# Designing a minibinder against a phage tail assembly protein

The target is a phage tail assembly protein from Campylobacterales, possibly a single domain of it.

Target sequence: MARKAKVIKFEEPIIVGGKEIKEVSMRVPKGKDLKAVSHIVDTHERDMTMVSNLCDLNATMNDFDEMDGKELQQLKKELIVFLT

Starting binder sequence: DILSIESVEYDPDKGKLKITLRASVPPEDLKDYLSKYYWFVGIEFIDAKDRKVNSMWLQVKNVTKLENVIEKQISKHKDPTRVEAELVELPSQ

Folding the sequences together gives this model.
Amino acid sequence: MARKAKVIKFEEPIIVGGKEIKEVSMRVPKGKDLKAVSHIVDTHERDMTMVSNLCDLNATMNDFDEMDGKELQQLKKELIVFLT
Amino acid sequence: DILSIESVEYDPDKGKLKITLRASVPPEDLKDYLSKYYWFVGIEFIDAKDRKVNSMWLQVKNVTKLENVIEKQISKHKDPTRVEAELVELPSQ
């Protein structure tokens, strides 16, 4: 069967655009999702933009820069799980 | 260019970003063109000392009108006062 979106629940809410978010649903990335960020040169910016798109966050780089490392790692680990 | 940025407005007091996109063709023709390309708006946020202090990329998905408005609430962290934007077109294939 096909892989399914992953619900990621945060121990502490993340803040995006001034709003508290307690959980997100990360969509399974498809080739089109990888292509959609292929123009972004900086690898970190590219990965975070992909996370933002897959979770429908509309986040800025500062939203990620100010995020607690634990919650940021939850998002990054799940992206890695989907892509490996 | 089929799609272009008509205006980009940022209100630093409220942290509100408003982007207006304009299509150069009737909406009926847009659907065929949109199936062949992705569009993204890359936005850089700049402070009073002319430093880049934030950034984002927004995928443009549902262009159904000649004028399409995108509004977002943005963190005021690091006190951006203005924005610079670019529209990027990528083939879908």
């Amino acid at each position: 069967m096909a892989r399914k979106a992953k619900v990621i629940k945060f121990e502490e809410p993340i803040i995006v655009g001034g709003k508290e978010i307690k959980e997100v649903s990360m969509r399974v990335p498809k080739g089109k999702d990888l292509k959609a960020v292929s123009h972004i040169v900086d690898t970190h910016e590219r990965d975070m933009t992909m996370v933002s798109n897959l979770c429908d966050l509309n986040a800025t780089m500062n939203d990620f820069d100010e995020m607690d490392g634990k919650e940021l790692q939850q998002l990054k680990k799940e992206l890695i799980v989907f892509l490996t | 260019d089929i799609l272009s940025i008509e205006s980009v407005e940022y209100d630093p007091d409220k942290g509100k970003l408003k982007i207006t996109l304009r299509a150069s063709v009737p909406p009926e023709d847009l659907k065929d063109y949109l199936s062949k390309y992705y569009w993204f708006v890359g936005i850089e946020f700049i402070d009073a000392k002319d430093r880049k202090v934030n950034s984002m990329w927004l995928q443009v998905k549902n262009v159904t009108k000649l004028e399409n408005v995108i509004e977002k609430q943005i963190s005021k962290h690091k006190d951006p006062t203005r924005v610079e934007a670019e529209l990027v077109e990528l083939p879908s294939q």

All structures and binding outcomes here are predictions about the interface, untested by experiment.

## 1. p.Asn54Tyr/p.Leu58Asn

Both swaps lie in the binder's fourth strand. Asn54 hydrogen-bonds to target Thr60 and the backbone of target Met61 and Asn62, while Leu58 grazes target Asn58.

Computed binding goes down, leaving the starting design as the incumbent. The mutant cannot be placed reliably on the target. A tyrosine ring may be too bulky for this polar site, although either swap could be responsible.

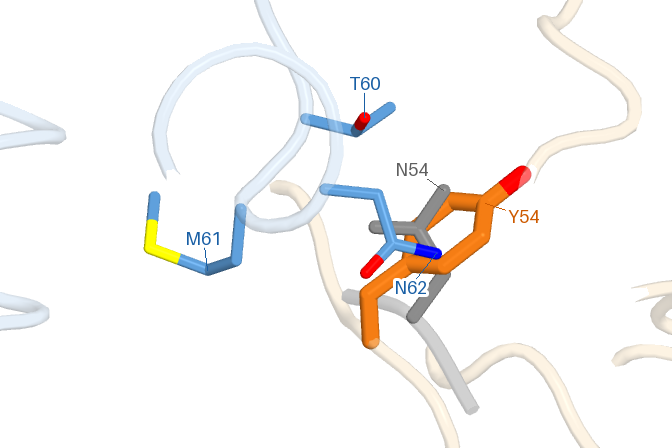
The p.Asn54Tyr swap is overlaid on the incumbent's pose, with the old side chain gray, the new one orange, and target Thr60, Met61 and Asn62 blue. Only one of the repeated predictions is pictured each time, with dashes for its possible hydrogen bonds; the discussion ignores those that don't recur across predictions.

## 2. p.Asn54Gln/p.Lys72Pro

This mutant lengthens the amide facing target Thr60 and Asn62. It also replaces Lys72, which rests against target Asn58 from the binder's fifth strand.

The pair lowers computed binding, and no dependable binding mode emerges. Glutamine may overshoot its hydrogen-bond partners, and proline, lacking a backbone NH, may disrupt the strand.

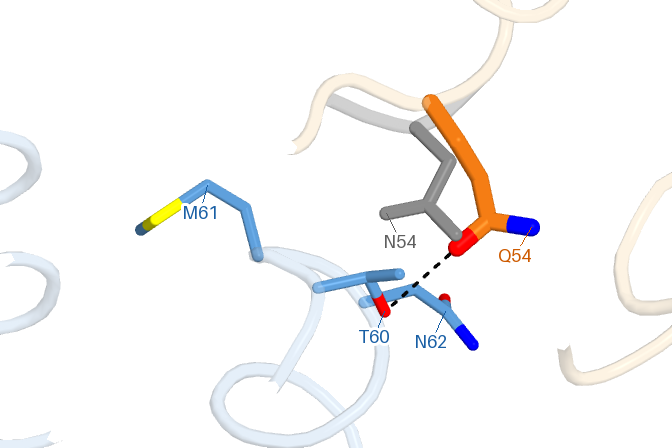
The p.Asn54Gln swap is shown beside target Thr60, Met61 and Asn62.

## 3. p.Tyr38Phe/p.Met56Arg

Binder Tyr38, in a loop, lies against target Lys32 and Lys35. Met56, in the fourth strand, touches target Thr60.

Computed binding falls, and the mutant's position on the target is uncertain. Putting a charge into methionine's close contact is a plausible cost, but the loss of the tyrosine hydroxyl could also matter.

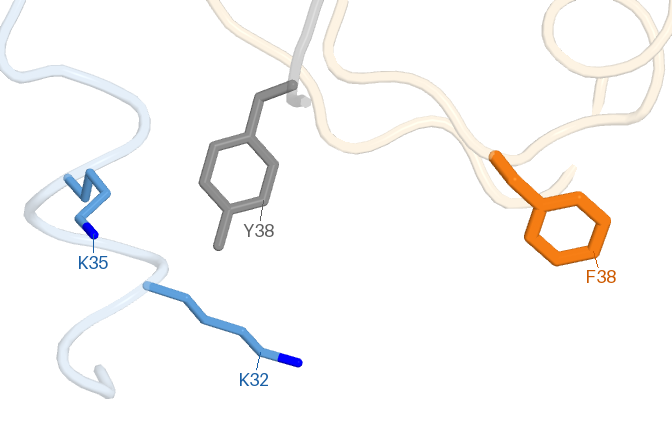
The p.Tyr38Phe swap is overlaid on the incumbent's pose near target Lys32 and Lys35.

## 4. p.Asn54Asp/p.Gln59Phe

Binder Asn54, the partner of target Thr60, Met61 and Asn62, becomes an acid of similar size. Gln59, farther along the strand, has no lasting target contact.

Computed binding goes up, and this mutant becomes the incumbent. Asp54 keeps the old hydrogen bonds and adds one to target Asn62, while Phe59 brushes target Asn53. Binder Phe45, Met56 and Ser75 gain contacts with target Thr60, Ala59 and Gly17, respectively, while binder Ile74 and His77 lose a contact with target Thr60 and a hydrogen bond to target Glu66.

Target Met61 and Asn62 begin a helix, where exposed backbone NH groups generally welcome a negative charge. That may favor aspartate, though its contribution is not isolated.

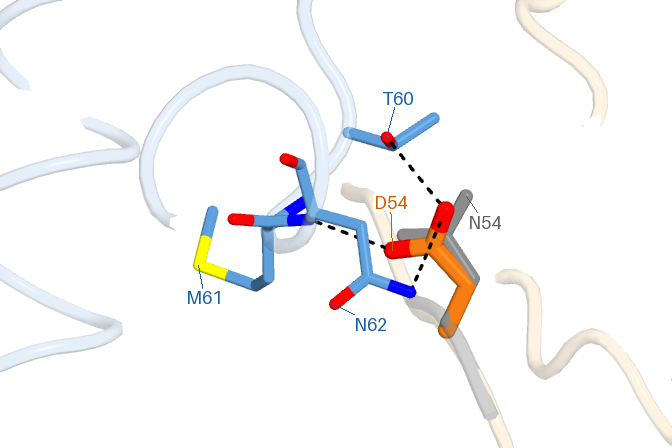
The p.Asn54Asp swap appears with target Thr60, Met61 and Asn62.

## 5. p.Lys61Thr/p.Gln93Pro

The binder's loop residue Lys61 just reaches target Asp56, and its terminal Gln93 makes a backbone hydrogen bond to target Lys35.

Computed binding is about level, so the incumbent stays. Thr61 has no persistent partner, and Pro93 leans on target Lys32. The mutant seems to trade one peripheral contact for another.

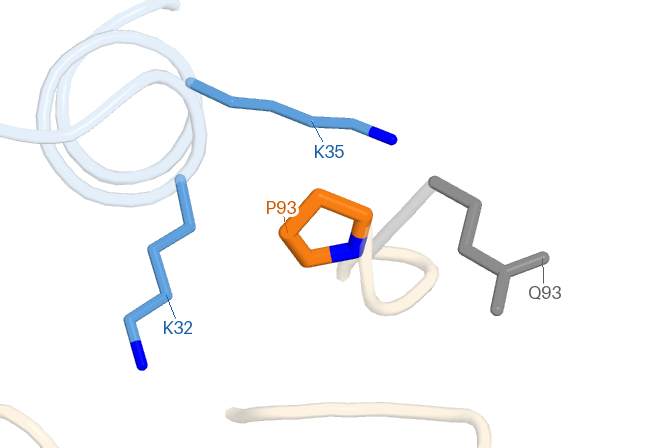
The p.Gln93Pro swap is drawn with target Lys32 and Lys35.

## 6. p.Phe45Tyr/p.Asp54Asn

Binder Phe45, in the third strand, touches target Thr60. Asp54, hydrogen-bonded to target Thr60, Met61 and Asn62, reverts to asparagine.

Together the swaps bring computed binding down and leave no convincing bound arrangement. This fits a preference for negative charge at the start of the target helix, but the added hydroxyl at binder position 45 might also be hard to accommodate.

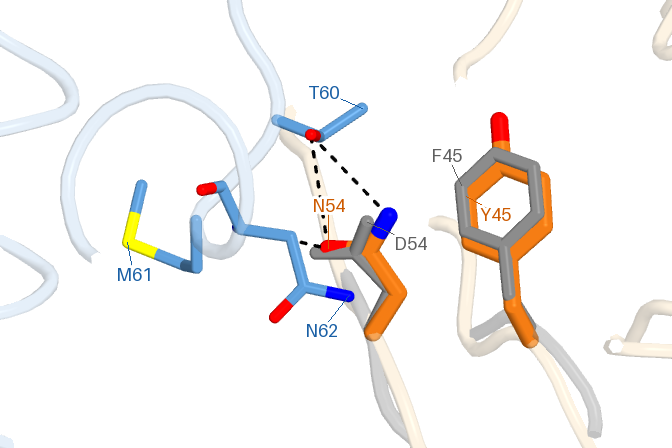
The p.Phe45Tyr/p.Asp54Asn swaps are shown with target Thr60, Met61 and Asn62.

## 7. p.Lys72Glu/p.Val88Tyr

Binder Lys72 lies against target Asn58, whereas Val88, in the sixth strand, currently has no stable target contact.

Computed binding hardly moves, and neither swap is kept. Glu72 adds a hydrogen bond to target Asn58, which binder Leu58 now also contacts. Tyr88 finds no partner, and binder Leu90 leaves target His39. These gains and losses may cancel.

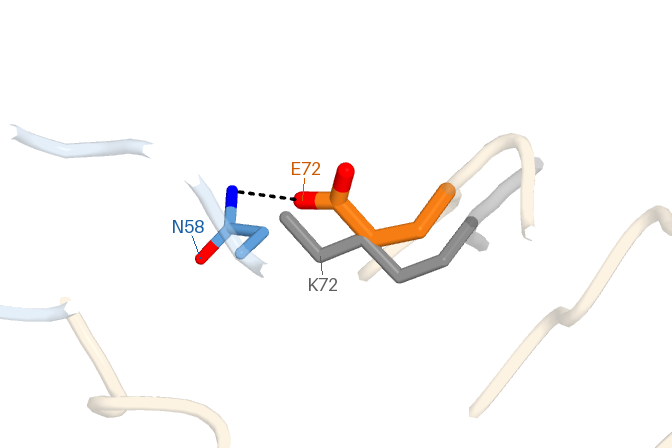
The p.Lys72Glu swap appears beside target Asn58.

## 8. p.Pro91Ser

Pro91, in the binder's tail, makes glancing contact with target Lys35.

With computed binding essentially unchanged, the incumbent remains. Serine touches the same lysine just as lightly. Binder Asp54 loses a hydrogen bond to target Asn62, which suggests that this particular bond is dispensable.

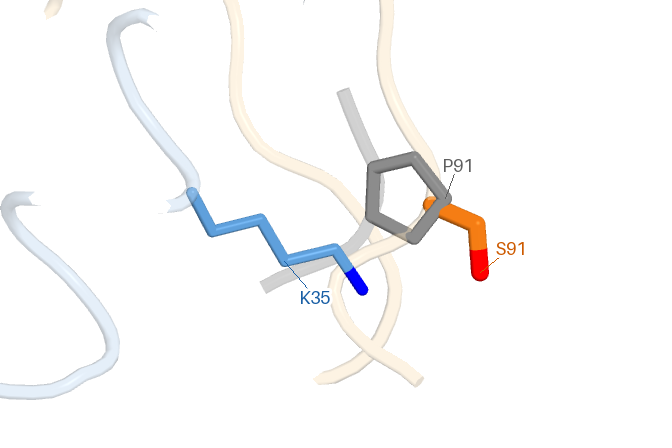
The p.Pro91Ser swap is drawn beside target Lys35.

## 9. p.Ser35Lys/p.Tyr38Thr

Ser35, in the binder's first helix, has no regular target partner. Binder Tyr38 rests on target Lys32.

Computed binding rises, and both swaps carry forward. Neither new side chain holds a target contact, but binder Phe59 now meets target Ala36. Removing the large tyrosine may let neighboring surfaces settle closer, although the contacts do not show which swap helps.

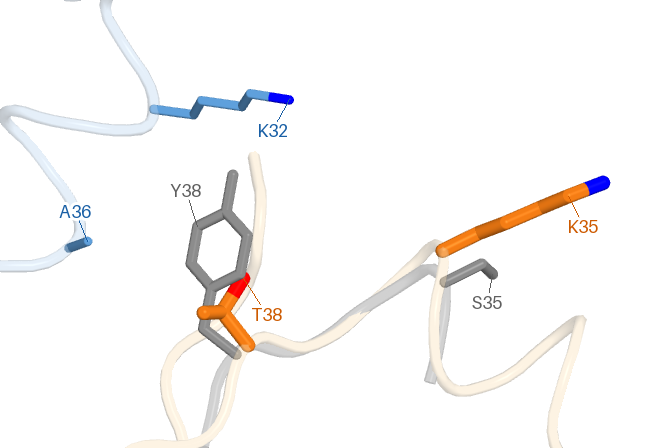
The p.Ser35Lys/p.Tyr38Thr swaps are shown with target Lys32 and Ala36.

## 10. p.Phe40Leu/p.Asp54Pro

Phe40, in the binder's third strand, sits against target Ala36 and His39. Binder Asp54 supplies hydrogen bonds to target Thr60, Met61 and Asn62.

Computed binding drops steeply, and no trustworthy complex is predicted. Proline is the likelier cause, since its side chain cannot make those bonds and its ring can distort a strand.

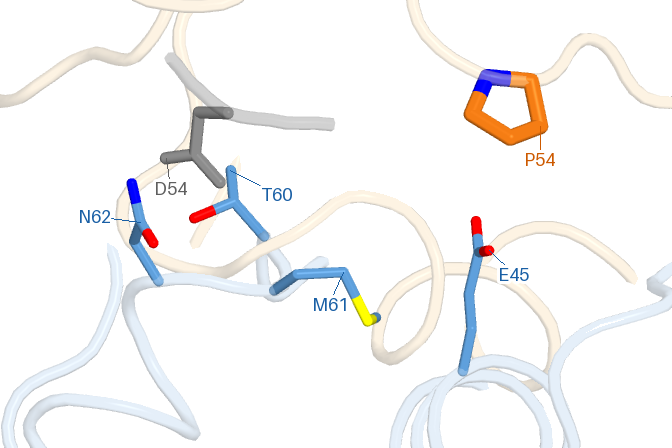
The p.Asp54Pro swap is overlaid on the incumbent's pose near target Glu45, Thr60, Met61 and Asn62.

## 11. p.Phe40Leu

The swap of binder Phe40, which touches target Ala36 and His39, is now made alone.

Computed binding goes up sharply, giving a new incumbent. Leu40 keeps the contact with target Ala36 and gives up target His39. A smaller, branched hydrophobic side chain probably fits better against this helix. The gain comes despite binder Asp54 losing a hydrogen bond to target Asn62, and it points to proline as the source of the previous mutant's decline.

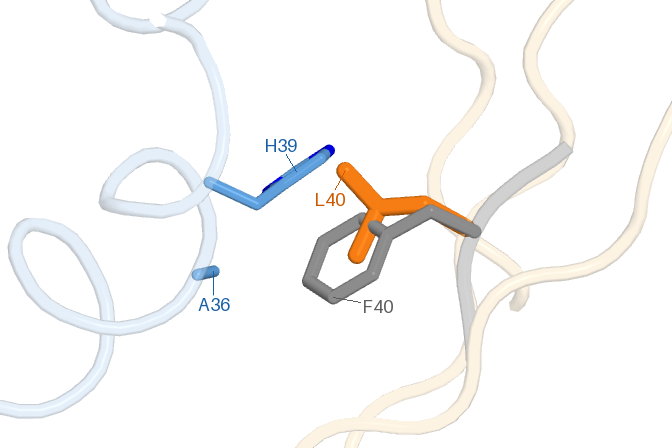
The p.Phe40Leu swap appears with target Ala36 and His39.

## 12. p.Lys61Leu

In this incumbent, binder Lys61 forms a salt bridge with target Asp56 but also sits near the positive charge of target Arg27.

A large fall in computed binding follows, and the mutant has no well-defined placement. Leucine removes the salt bridge and puts a hydrophobic group between charged residues. Because threonine is tolerated in mutant 5, on an earlier background, lost polarity may matter more than the lost bridge.

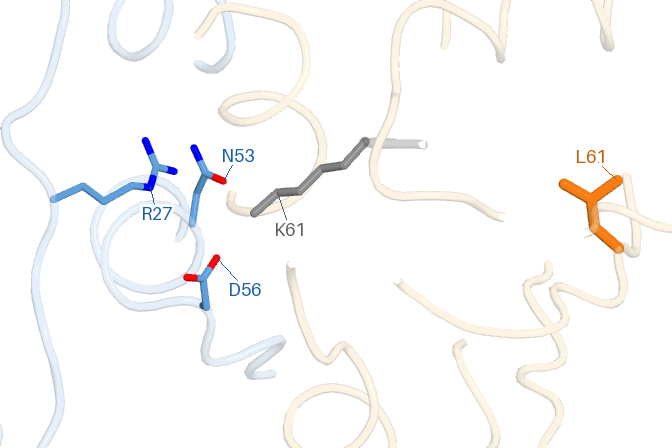
The p.Lys61Leu swap is overlaid on the incumbent's pose near target Arg27, Asn53 and Asp56.

## 13. p.Leu40Met/p.Lys78Tyr

Binder Leu40 nestles against target Ala36, and the loop residue Lys78 skims target Asn62.

The mutant sends computed binding down. Met40 contacts target His39 in place of Ala36, while Tyr78 lies against target Asn62 and hydrogen-bonds to target Glu66. Losing leucine's fit may outweigh the added contacts, though the two effects are not separated.

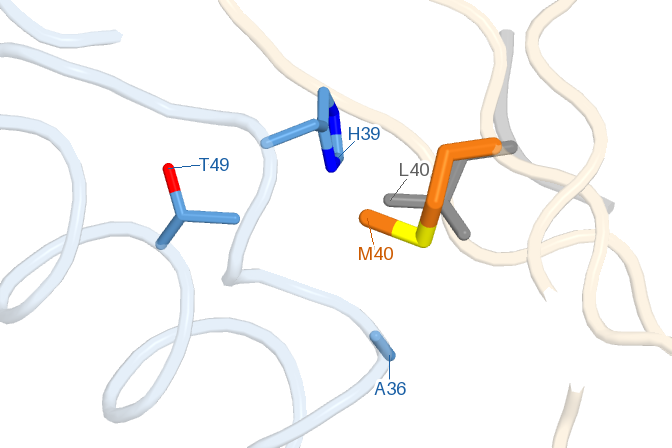
The p.Leu40Met swap is drawn with target Ala36, His39 and Thr49.

## 14. p.Met56Glu/p.Phe59Met

From the binder's fourth strand, Met56 spans target Asn58, Ala59 and Thr60, while Phe59 meets target Ala36, Thr49 and Asn53.

Computed binding goes far down, with no reliable docked arrangement. Glutamate probably pays a penalty for shedding water at methionine's site, and a flexible chain may replace the flat ring poorly. Either swap could dominate.

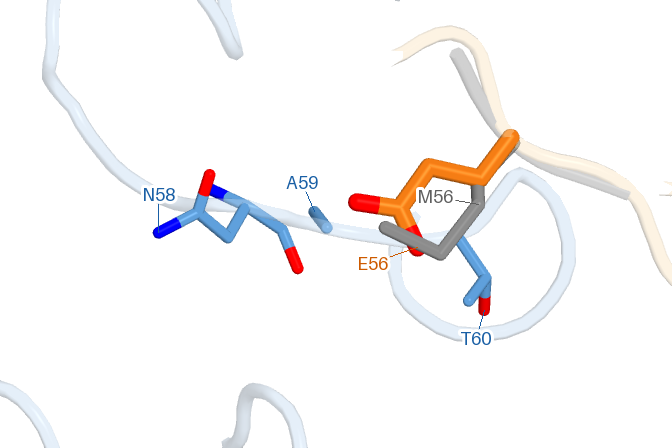
The p.Met56Glu swap is shown with target Asn58, Ala59 and Thr60.

## 15. p.Lys61Asp/p.Leu90Pro

This mutant reverses the charge of binder Lys61, which pairs with target Asp56 near target Arg27. It also replaces Leu90, a tail residue touching target Ala36 and His39.

Computed binding climbs, and the mutant takes over as incumbent. Neither new residue keeps a target contact. Instead, the backbone of binder Leu34 hydrogen-bonds to target Lys32, and binder Thr38 touches that lysine and bonds to target Asp33. Binder Phe59 leaves target Ala36.

The salt bridge thus appears unnecessary. Relief of repulsion from target Arg27, or a rearranged tail, may let the binder shift favorably.

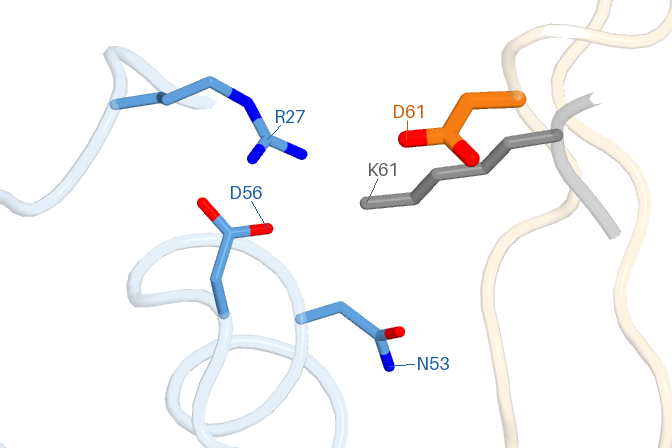
The p.Lys61Asp swap appears with target Arg27, Asn53 and Asp56.

## 16. p.Ser55Thr

Ser55, in the binder's fourth strand, shares a backbone-to-backbone hydrogen bond with target Met61.

Computed binding holds roughly steady, so serine stays. Threonine preserves the bond and adds some packing against the same methionine. The main chain probably matters more here than an extra methyl group.

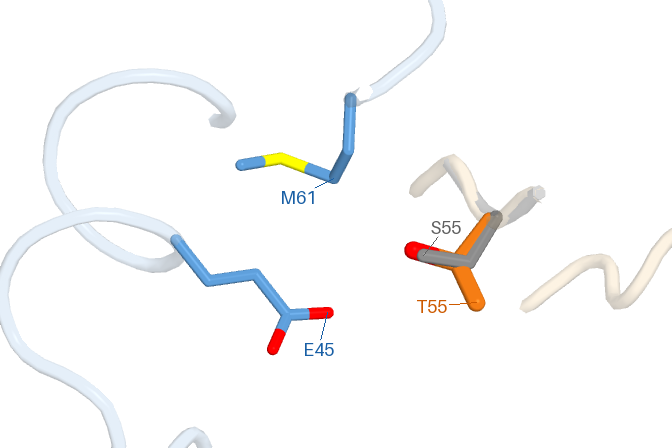
The p.Ser55Thr swap is drawn with target Glu45 and Met61.

## 17. p.Tyr33His/p.Leu66Lys

Neither Tyr33, in the binder's first helix, nor Leu66, in a binder loop, consistently touches the target.

Computed binding goes up, and both swaps join the incumbent. The new residues also lack target partners, and binder Phe59 loses a contact with target Val37. The contacts do not explain this gain.

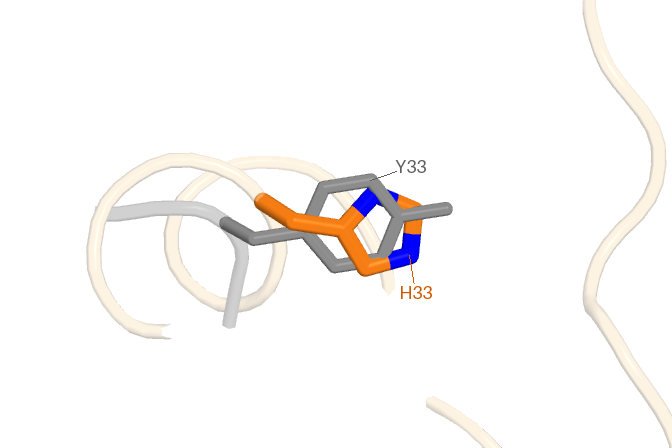
The p.Tyr33His swap is shown with no target residue close enough to draw.

## 18. p.Thr20Val

Thr20, in the binder's second strand, makes no sustained contact with the target.

There is no appreciable change in computed binding, and the incumbent stands. Valine is similar in shape and likewise does not engage the target, which probably accounts for the result.

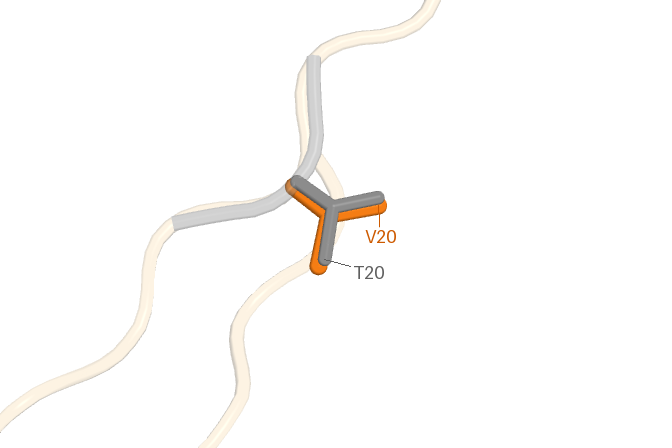
The p.Thr20Val swap appears with no target residue near enough to include.

## The final design

Mutant 17 is the best overall, with computed binding far above that of the start. It carries p.Tyr33His/p.Ser35Lys/p.Tyr38Thr/p.Phe40Leu/p.Asn54Asp/p.Gln59Phe/p.Lys61Asp/p.Leu66Lys/p.Leu90Pro.

Final binder sequence: DILSIESVEYDPDKGKLKITLRASVPPEDLKDHLKKYTWLVGIEFIDAKDRKVDSMWLFVDNVTKKENVIEKQISKHKDPTRVEAELVEPPSQ

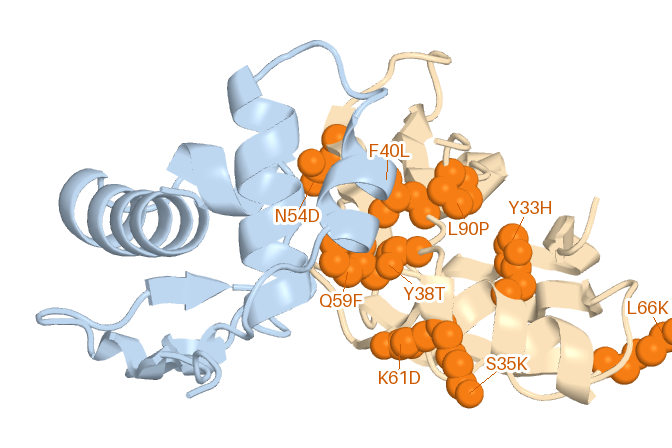
The whole final complex is shown with the target pale blue, the binder pale orange, and side chains that differ from the start as orange spheres.

## What this target wants from a binder

The predictions favor an interface built around the binder's fourth strand. In the confidently modelled final complex, binder Asp54 bonds to target Thr60, Met61 and Asn62, supported by backbone bonds from binder Val53 and Ser55. A short, negatively charged side chain appears to suit position 54.

Large, mostly nonpolar side chains continue the surface. Binder Met56 covers target Asn58 through Thr60, with binder Phe45 also against that threonine. Binder Trp57, never varied, contacts target His39, Ile40, Glu45 and Thr49, and binder Phe59 meets target Asp33 and Asn53.

The clearest single preference is for leucine at binder position 40, facing target Ala36 and Val37. Paired swaps also suggest a small polar residue at binder position 38, near target Lys32 and Asp33, and a polar or acidic one at position 61.

In the binder, the predictions argue against phenylalanine at 40, leucine at 61 and proline at 54. Less certainly, because these swaps come in pairs, they disfavor longer side chains at 54, methionine at 40 and either charge at 56.